The target is the anti-CBASS protein Acb1: MHKQQNNGTYAAVKFTAATLDMLQDMQRELQLFEPVPRDKLHSTICFSRVNIPYAAINESRFIGTTGELEIFEHNGKRALVLLLESDYLKERHKYSRILGATYDFDEYRPHITLAYDIGARAKPGYHTRGLPVEISHEYSEDLDLNWKP

The starting nanobody, numbered sequentially along its chain: QVQLVESGGGSVQAGGSLRLSCVASGDTSSLQVYGWFRQAPGKEREGVAALFDSEGATYYADSVKGRFTVSLDNAKNTVYLQMNSLKPEDTALYYCAAQKADKPRSISVSSFDYWGQGTQVTVSA

Backbone model:
Amino acid sequence: MHKQQNNGTYAAVKFTAATLDMLQDMQRELQLFEPVPRDKLHSTICFSRVNIPYAAINESRFIGTTGELEIFEHNGKRALVLLLESDYLKERHKYSRILGATYDFDEYRPHITLAYDIGARAKPGYHTRGLPVEISHEYSEDLDLNWKP
Amino acid sequence: QVQLVESGGGSVQAGGSLRLSCVASGDTSSLQVYGWFRQAPGKEREGVAALFDSEGATYYADSVKGRFTVSLDNAKNTVYLQMNSLKPEDTALYYCAAQKADKPRSISVSSFDYWGQGTQVTVSA
């Protein structure tokens, strides 16, 4: 029996400079202690335990608008996320699912993580809805789900 | 720089439970994957559990699936491994590991940048 290779697929978007500036302004206004750095701001489309032939779209485009702030609790962290009102991201996630991607959660909720953990802080009441969101591109890469090379 | 310190190891009878802790300190915002690995005497280090921080996904070795749970405590920067229904073959030195977000996500032992010193788990028949 040959050694199994087990790869998944990761796909996400990166933002234009103008959208990154807006997100960083928001992080500053929220006085986040450890904000997600500019070069790490992204929105995930696909985190699949199985490998799929995802074709990333390498084009700049508006994808929708910002929504509410929310707290996502997972892995023991209280992440502060900015929800996105984006039919584009929902359709790209659906595209990955049609290709056979898995998804670990019940519902895909497009978002940008602004801080990975705000500790015990209450969700800020800051108004965040309705700002335009522009991506510079999608990208994809393998998830290496093999314990040994 | 990130430092990882494990604790919670010990001796238990088969069928028992233990919870391992791994306190992470330093630049923990740069991390994307946490892992638990173990090494029994005379054997290679093997993967046990992984936690993909931003995505909320977990992944387990087949030998521990359904018995072990990895989690992260946001208030303490502490990664846990809850080990239930322990068996003698779970006896090993258990290591906490962390991976920087400067590479594609991987659970491979070679992809982890930071390692703790290990905590011993001994399960007697």

All structures and binding outcomes here are computed predictions, with no experiment behind them.

The first design made the CDR3 swaps I107->L and S108->T, and predicted affinity fell sharply. L107 stayed against target L145 and W147, but the backbone hydrogen bonds from binder positions 108 and 109 to target N146 and W147 disappeared, as did the salt bridge from binder E44 to target K148. Even these conservative swaps apparently disturbed the pairing of the two backbones. The starting nanobody remained the reference.

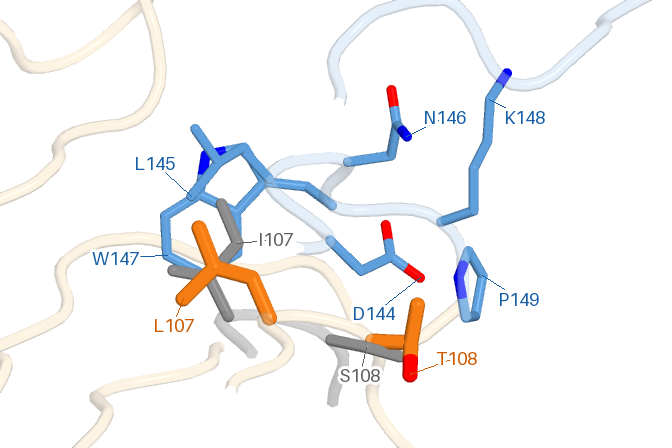
I107->L and S108->T beside target residues D144 to P149, with old side chains in gray, new ones in orange and the target's in blue. The close-ups each come from a single predicted structure, whose polar contacts are dashed; the discussion ignores those that don't recur across predictions.

Combining S29->L in CDR1 with D53->W in CDR2 left predicted affinity about level, and neither was kept. L29 reached target E34. Position 53 exchanged its salt bridge with target K77 for a backbone hydrogen bond to that residue and contact with target Y116, so gains and losses may have cancelled.

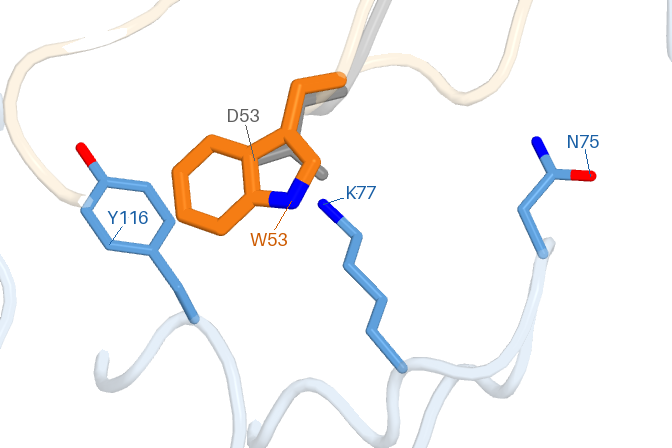
D53->W near target N75, K77 and Y116.

With D102->Y and P104->N in CDR3, the nanobody was expected to be a much weaker binder. Position 102 had no stable contact in either form. P104 had rested against target E141, which asparagine only grazed, and binder A101 lost its backbone hydrogen bond to target K40. Proline's rigidity may have helped shape the loop.

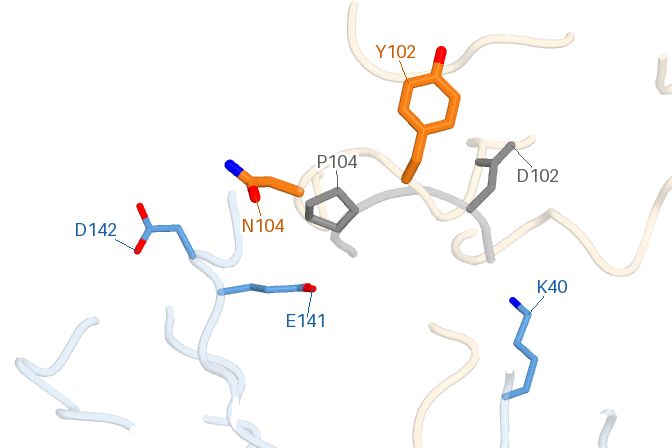
P104->N and D102->Y with target K40, E141 and D142.

The CDR2 swaps D53->F and S54->E had a positive predicted effect. F53 gave up the salt bridge but lay against target K77 and Y116. Where serine had hardly reached the target, the longer E54 hydrogen-bonded to H42 and also met Y116. These gains seemingly outweighed the loss of binder L72's links to target N75 and K77. This design became the reference.

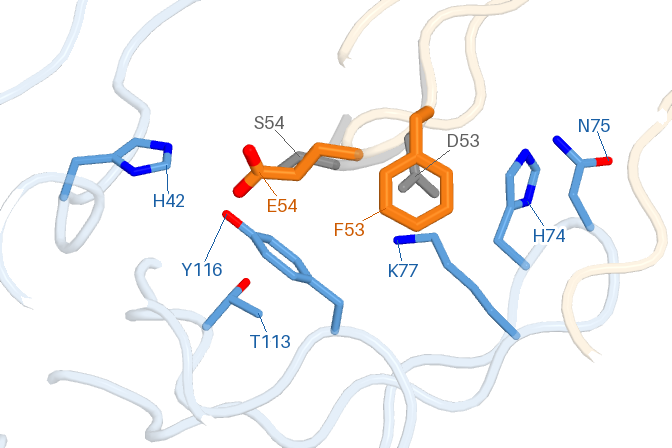
S54->E and D53->F among target H42, K77, T113 and Y116.

Predicted affinity rose with S29->L and A57->I, and both were carried forward. L29 again met target E34. In CDR2, alanine had touched only target F47, whereas I57 also reached D104 and F105, and binder R105 gained contact with F47 too. The branched hydrophobic side chain probably filled space beside the target's aromatic rings, although its share of the gain was not isolated.

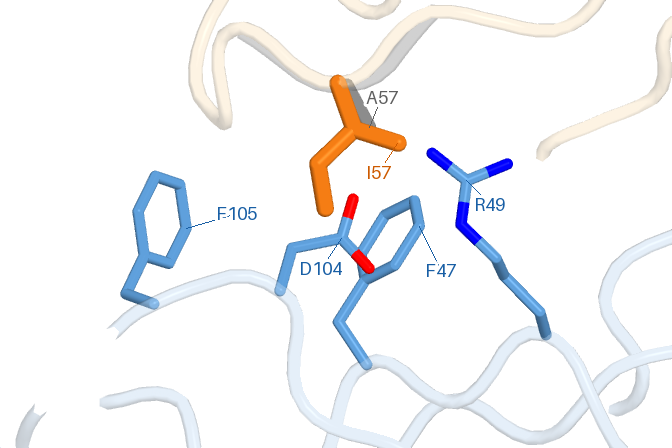
A57->I beside target F47, R49, D104 and F105.

A design carrying Y59->V in CDR2 and P104->K in CDR3 was expected to be a weaker binder. Y59 had hydrogen-bonded to target N6 and leaned on L145 and W147, while valine, shorter and without a hydroxyl, made only glancing contact. K104 formed no salt bridge despite the nearby target acids E141, D142 and D144, though binder R105 gained one with E141.

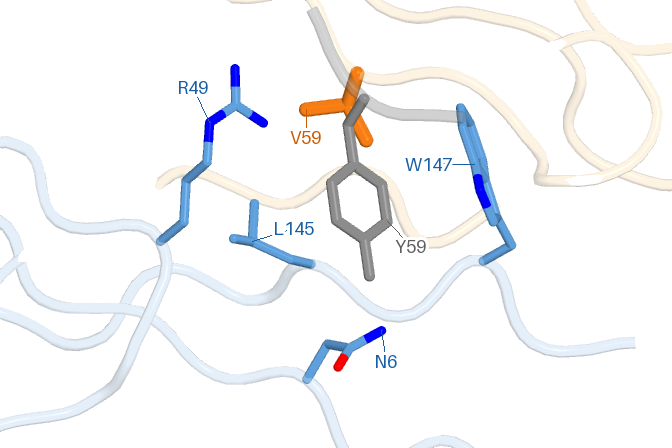
Y59->V with target N6, R49, L145 and W147.

Swapping L51->G and F53->Y in CDR2 lowered predicted affinity. Glycine removed the side chain that had rested on target N75. Y53 made a backbone hydrogen bond to target K77 but lost the close fit that phenylalanine had against K77 and Y116. Either loss could have been responsible.

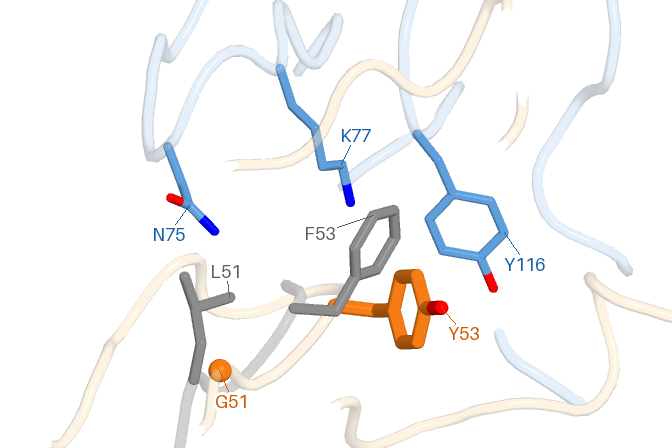
F53->Y and L51->G near target N75, K77 and Y116.

The predicted effect of V109->E and S111->G in CDR3 was neutral, and the reference stood. E109 lost the backbone hydrogen bond to target W147, while position 111 had no lasting contact before or after. This suggested that the far end of the backbone pairing was dispensable.

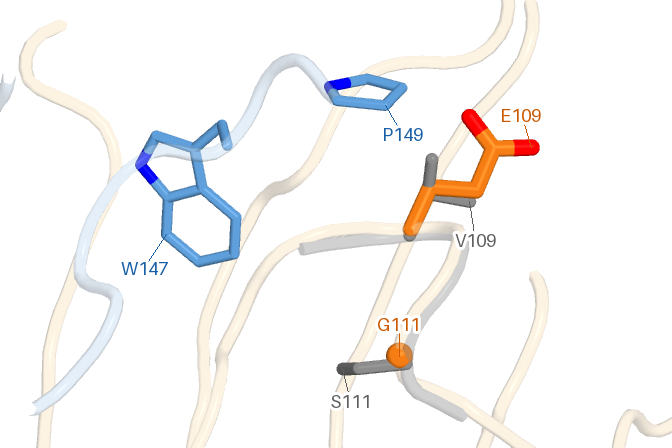
V109->E and S111->G with target W147 and P149.

For F52->L with G56->A, both in CDR2, the predicted effect was strongly negative. F52 had spanned target F47 and L145, and leucine held only F47. A56 picked up target H74, but binder F53 parted from target Y116, binder E54 lost a backbone hydrogen bond to target K77, and binder A61 left target W147. Losing either the ring or the flexible glycine may have shifted the whole loop.

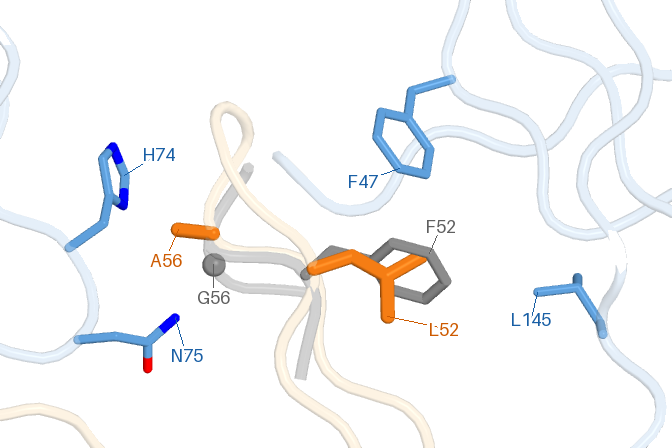
G56->A and F52->L beside target F47, H74, N75 and L145.

Pairing G56->R in CDR2 with I107->V in CDR3 made predicted affinity fall. V107 preserved isoleucine's contacts with target D144 to W147. R56 reached target F72 and H74, yet the hydrogen bonds from binder E54 to target K77 and from binder N74 to target D117 were lost. That pattern pointed more toward the replaced glycine, without proving it.

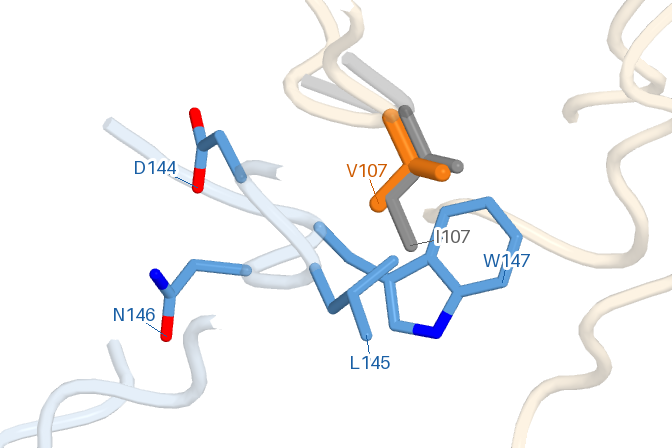
I107->V along target D144, L145, N146 and W147.

The design with F53->W in CDR2 and F112->K in CDR3 was expected to be a stronger binder and became the reference. W53 stayed against target K77 and Y116 and added a backbone hydrogen bond to K77. Framework L72 re-engaged target N75 and K77, and binder S110 met target P149. K112 made no persistent contact, so the larger ring was the likelier contributor. Tryptophan's earlier neutral showing, before E54 and I57 were present, suggested that any benefit depended on its neighbors.

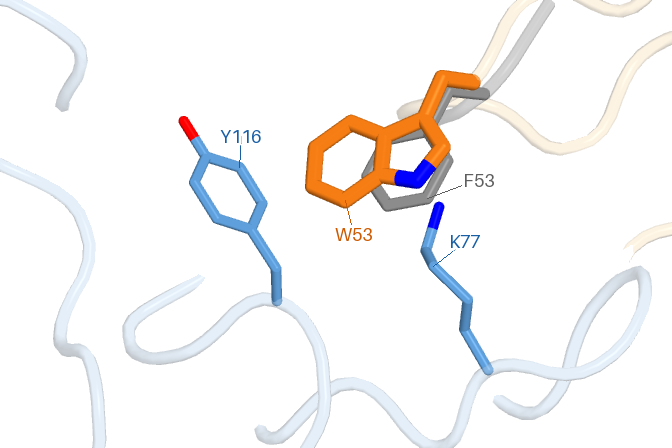
F53->W with target K77 and Y116.

Predicted affinity dropped after L51->V in CDR2 and S106->G in CDR3. The shorter V51 only brushed target N75, and glycine lacked the hydroxyl with which S106 had hydrogen-bonded to target D144. Binder S108 formed a hydrogen bond to D144 instead, apparently without making up for the two trimmed side chains.

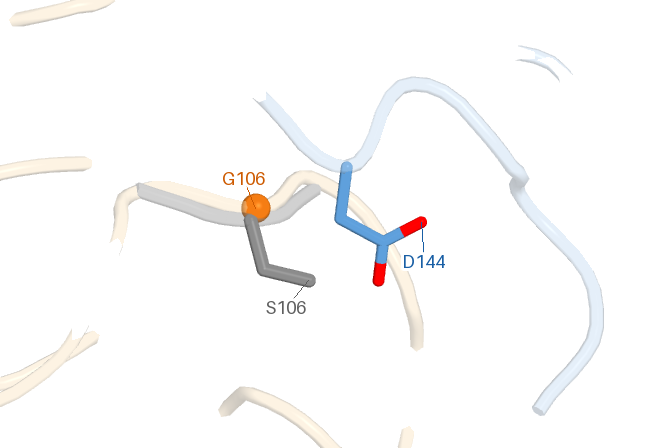
S106->G beside target D144.

The swaps W53->D and I57->A restored two starting residues, with a negative predicted effect. D53 recovered the salt bridge to target K77, but neither it nor binder E54 lay against target Y116. A57 kept target F47 and lost D104 and F105. This supported the view that broad side-chain contact served CDR2 better than the charge pair did.

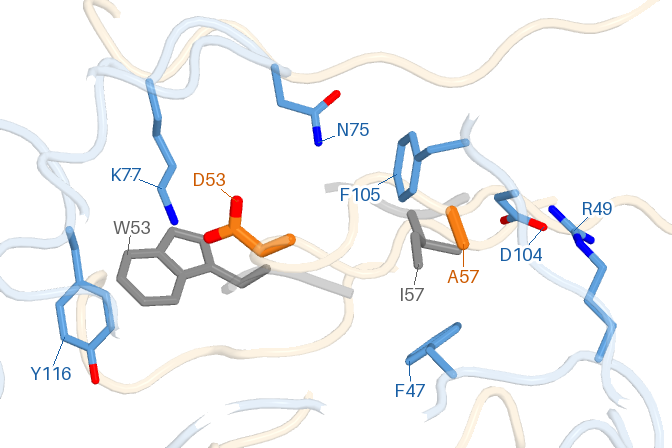
I57->A and W53->D with target F47, K77, D104, F105 and Y116.

Introducing K100->R and S110->G into CDR3 made no appreciable difference to predicted affinity, so the reference was retained. Neither residue at position 100 engaged the target steadily. G110 gave up serine's contact with target P149, which therefore seemed to contribute little.

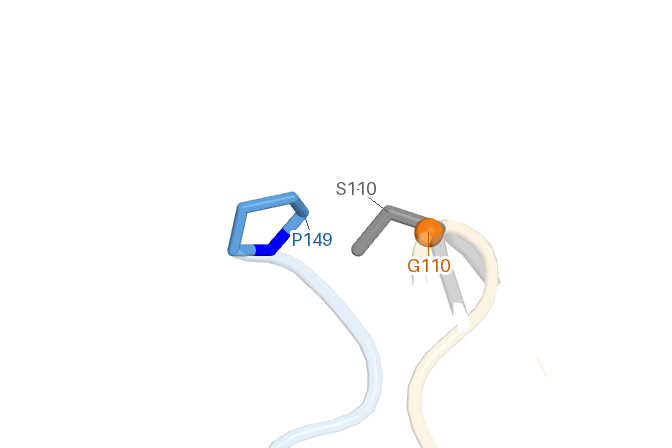
S110->G near target P149.

With I57->F and T58->D in CDR2, the design was expected to bind more weakly. D58 kept the backbone hydrogen bond to target R49 and added a salt bridge. F57 still met target F47, but contacted R49 and L145 in place of D104 and F105, and binder E54 lost its hydrogen bond to target H42. The flat ring may have fitted this space less well than isoleucine.

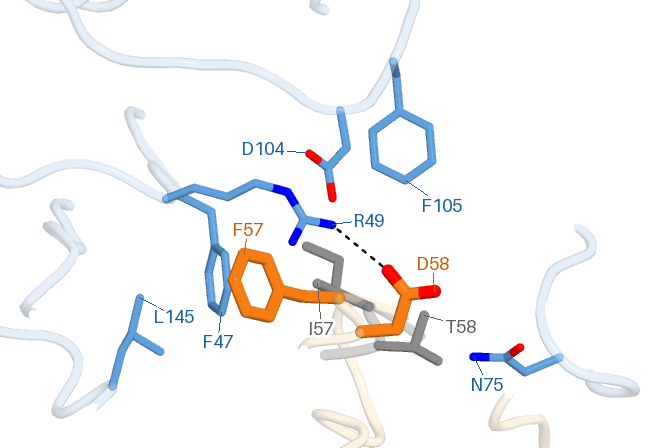
I57->F and T58->D among target F47, R49, D104, F105 and L145.

G56->N in CDR2 together with R105->K in CDR3 had a negative predicted effect. Lysine retained the salt bridge to target E141 and the backbone bond to D144, but lacked arginine's contact with target Y10 and F47. N56 touched target H74, while binder E54 lost its bond to target H42. As in the other designs that replaced G56, a new contact came with losses nearby.

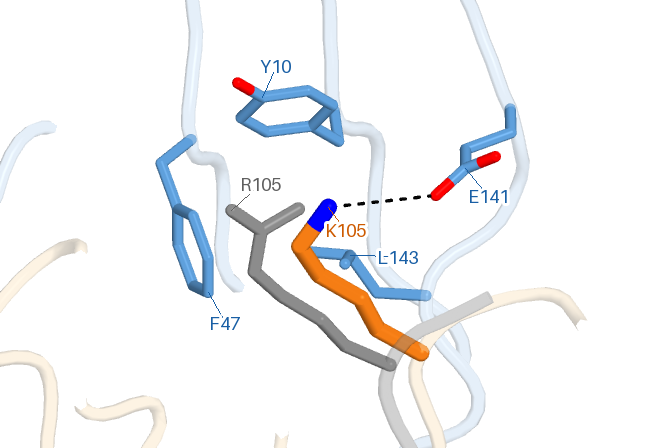
R105->K with target Y10, F47, E141 and L143.

Predicted affinity declined when W53->D was combined with R105->Y. Tyrosine covered target Y10, F47 and L143 as arginine had, but could not form the salt bridge to E141. D53 paired with target K77 and gave up Y116, and binder E54 traded its hydrogen bonds to target H42 and K77 for one to T113. Both swaps plausibly carried a cost.

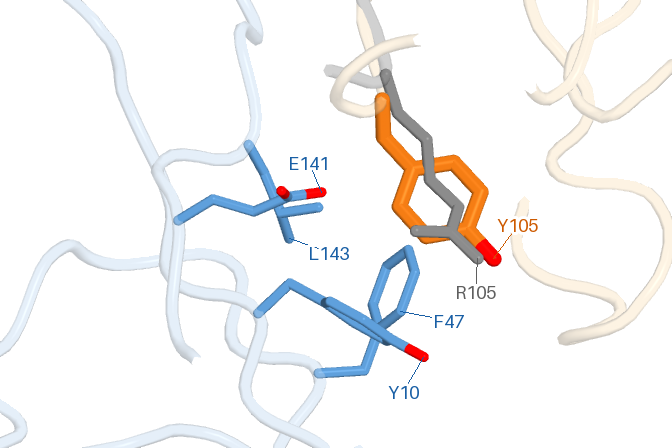
R105->Y beside target Y10, F47, E141 and L143.

A design with T58->R and R105->F was expected to be a weaker binder than the reference. R58 kept the backbone bond to target R49 and added a hydrogen bond to N75. F105 held target Y10, F47 and L143 without the E141 salt bridge, and binder E54 again lost its bonds to target H42 and K77. Arginine's combination of charge and a broad, flat surface seemed to suit position 105, though it was never swapped alone.

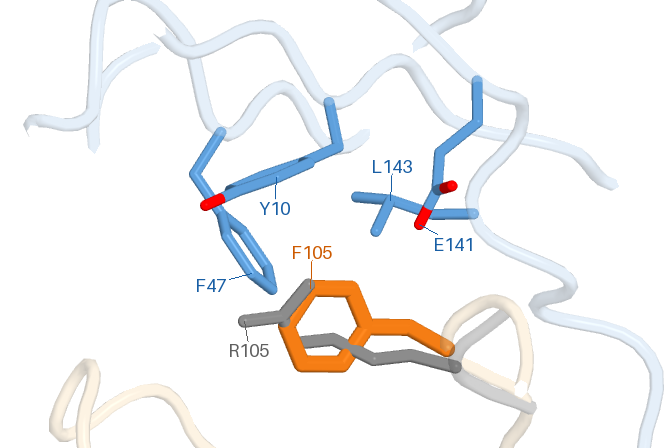
R105->F near target Y10, F47, E141 and L143.

The best design overall carried S29->L, D53->W, S54->E, A57->I and F112->K, and was expected to be a much stronger binder than the starting nanobody, with a confidently predicted interface.

Its sequence: QVQLVESGGGSVQAGGSLRLSCVASGDTLSLQVYGWFRQAPGKEREGVAALFWEEGITYYADSVKGRFTVSLDNAKNTVYLQMNSLKPEDTALYYCAAQKADKPRSISVSSKDYWGQGTQVTVSA

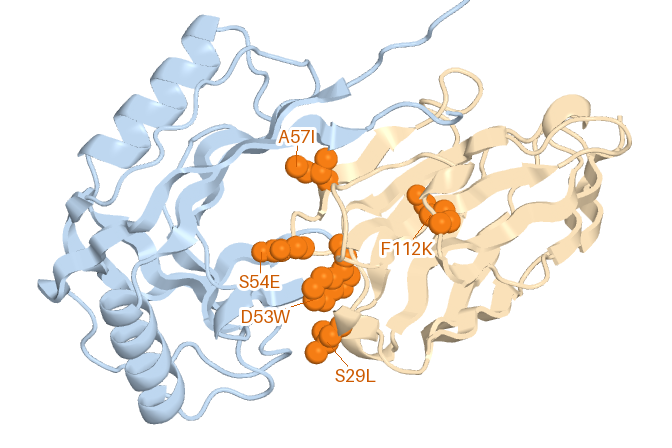
The final complex, with the target in pale blue, the binder in pale orange and the side chains changed from the start as orange spheres.

Against Acb1, the predictions favored an interface carried by CDR2 and CDR3, although the paired swaps left each single-position preference an inference. In CDR2, they favored leucine at 51 against target N75, phenylalanine at 52 across target F47 and L145, and a large aromatic at 53 against target K77 and Y116. Alongside these went glutamate at 54 to reach target H42, glycine at 56, a branched hydrophobic residue at 57 beside target F47 and F105, and tyrosine at 59 for target N6 and W147.

In CDR3, they favored proline at 104, arginine at 105 for both target E141 and the nearby aromatic rings, and serine at 106 for target D144. Binder I107 and S108 maintained the backbone pairing with target D144 and N146, while binder positions 100 and 109 to 111 tolerated the swaps tried. The predictions argued against disturbing that pairing, shrinking the main contact residues, giving position 56 a side chain, or accepting a new salt bridge at the expense of close contact with the target's aromatic residues.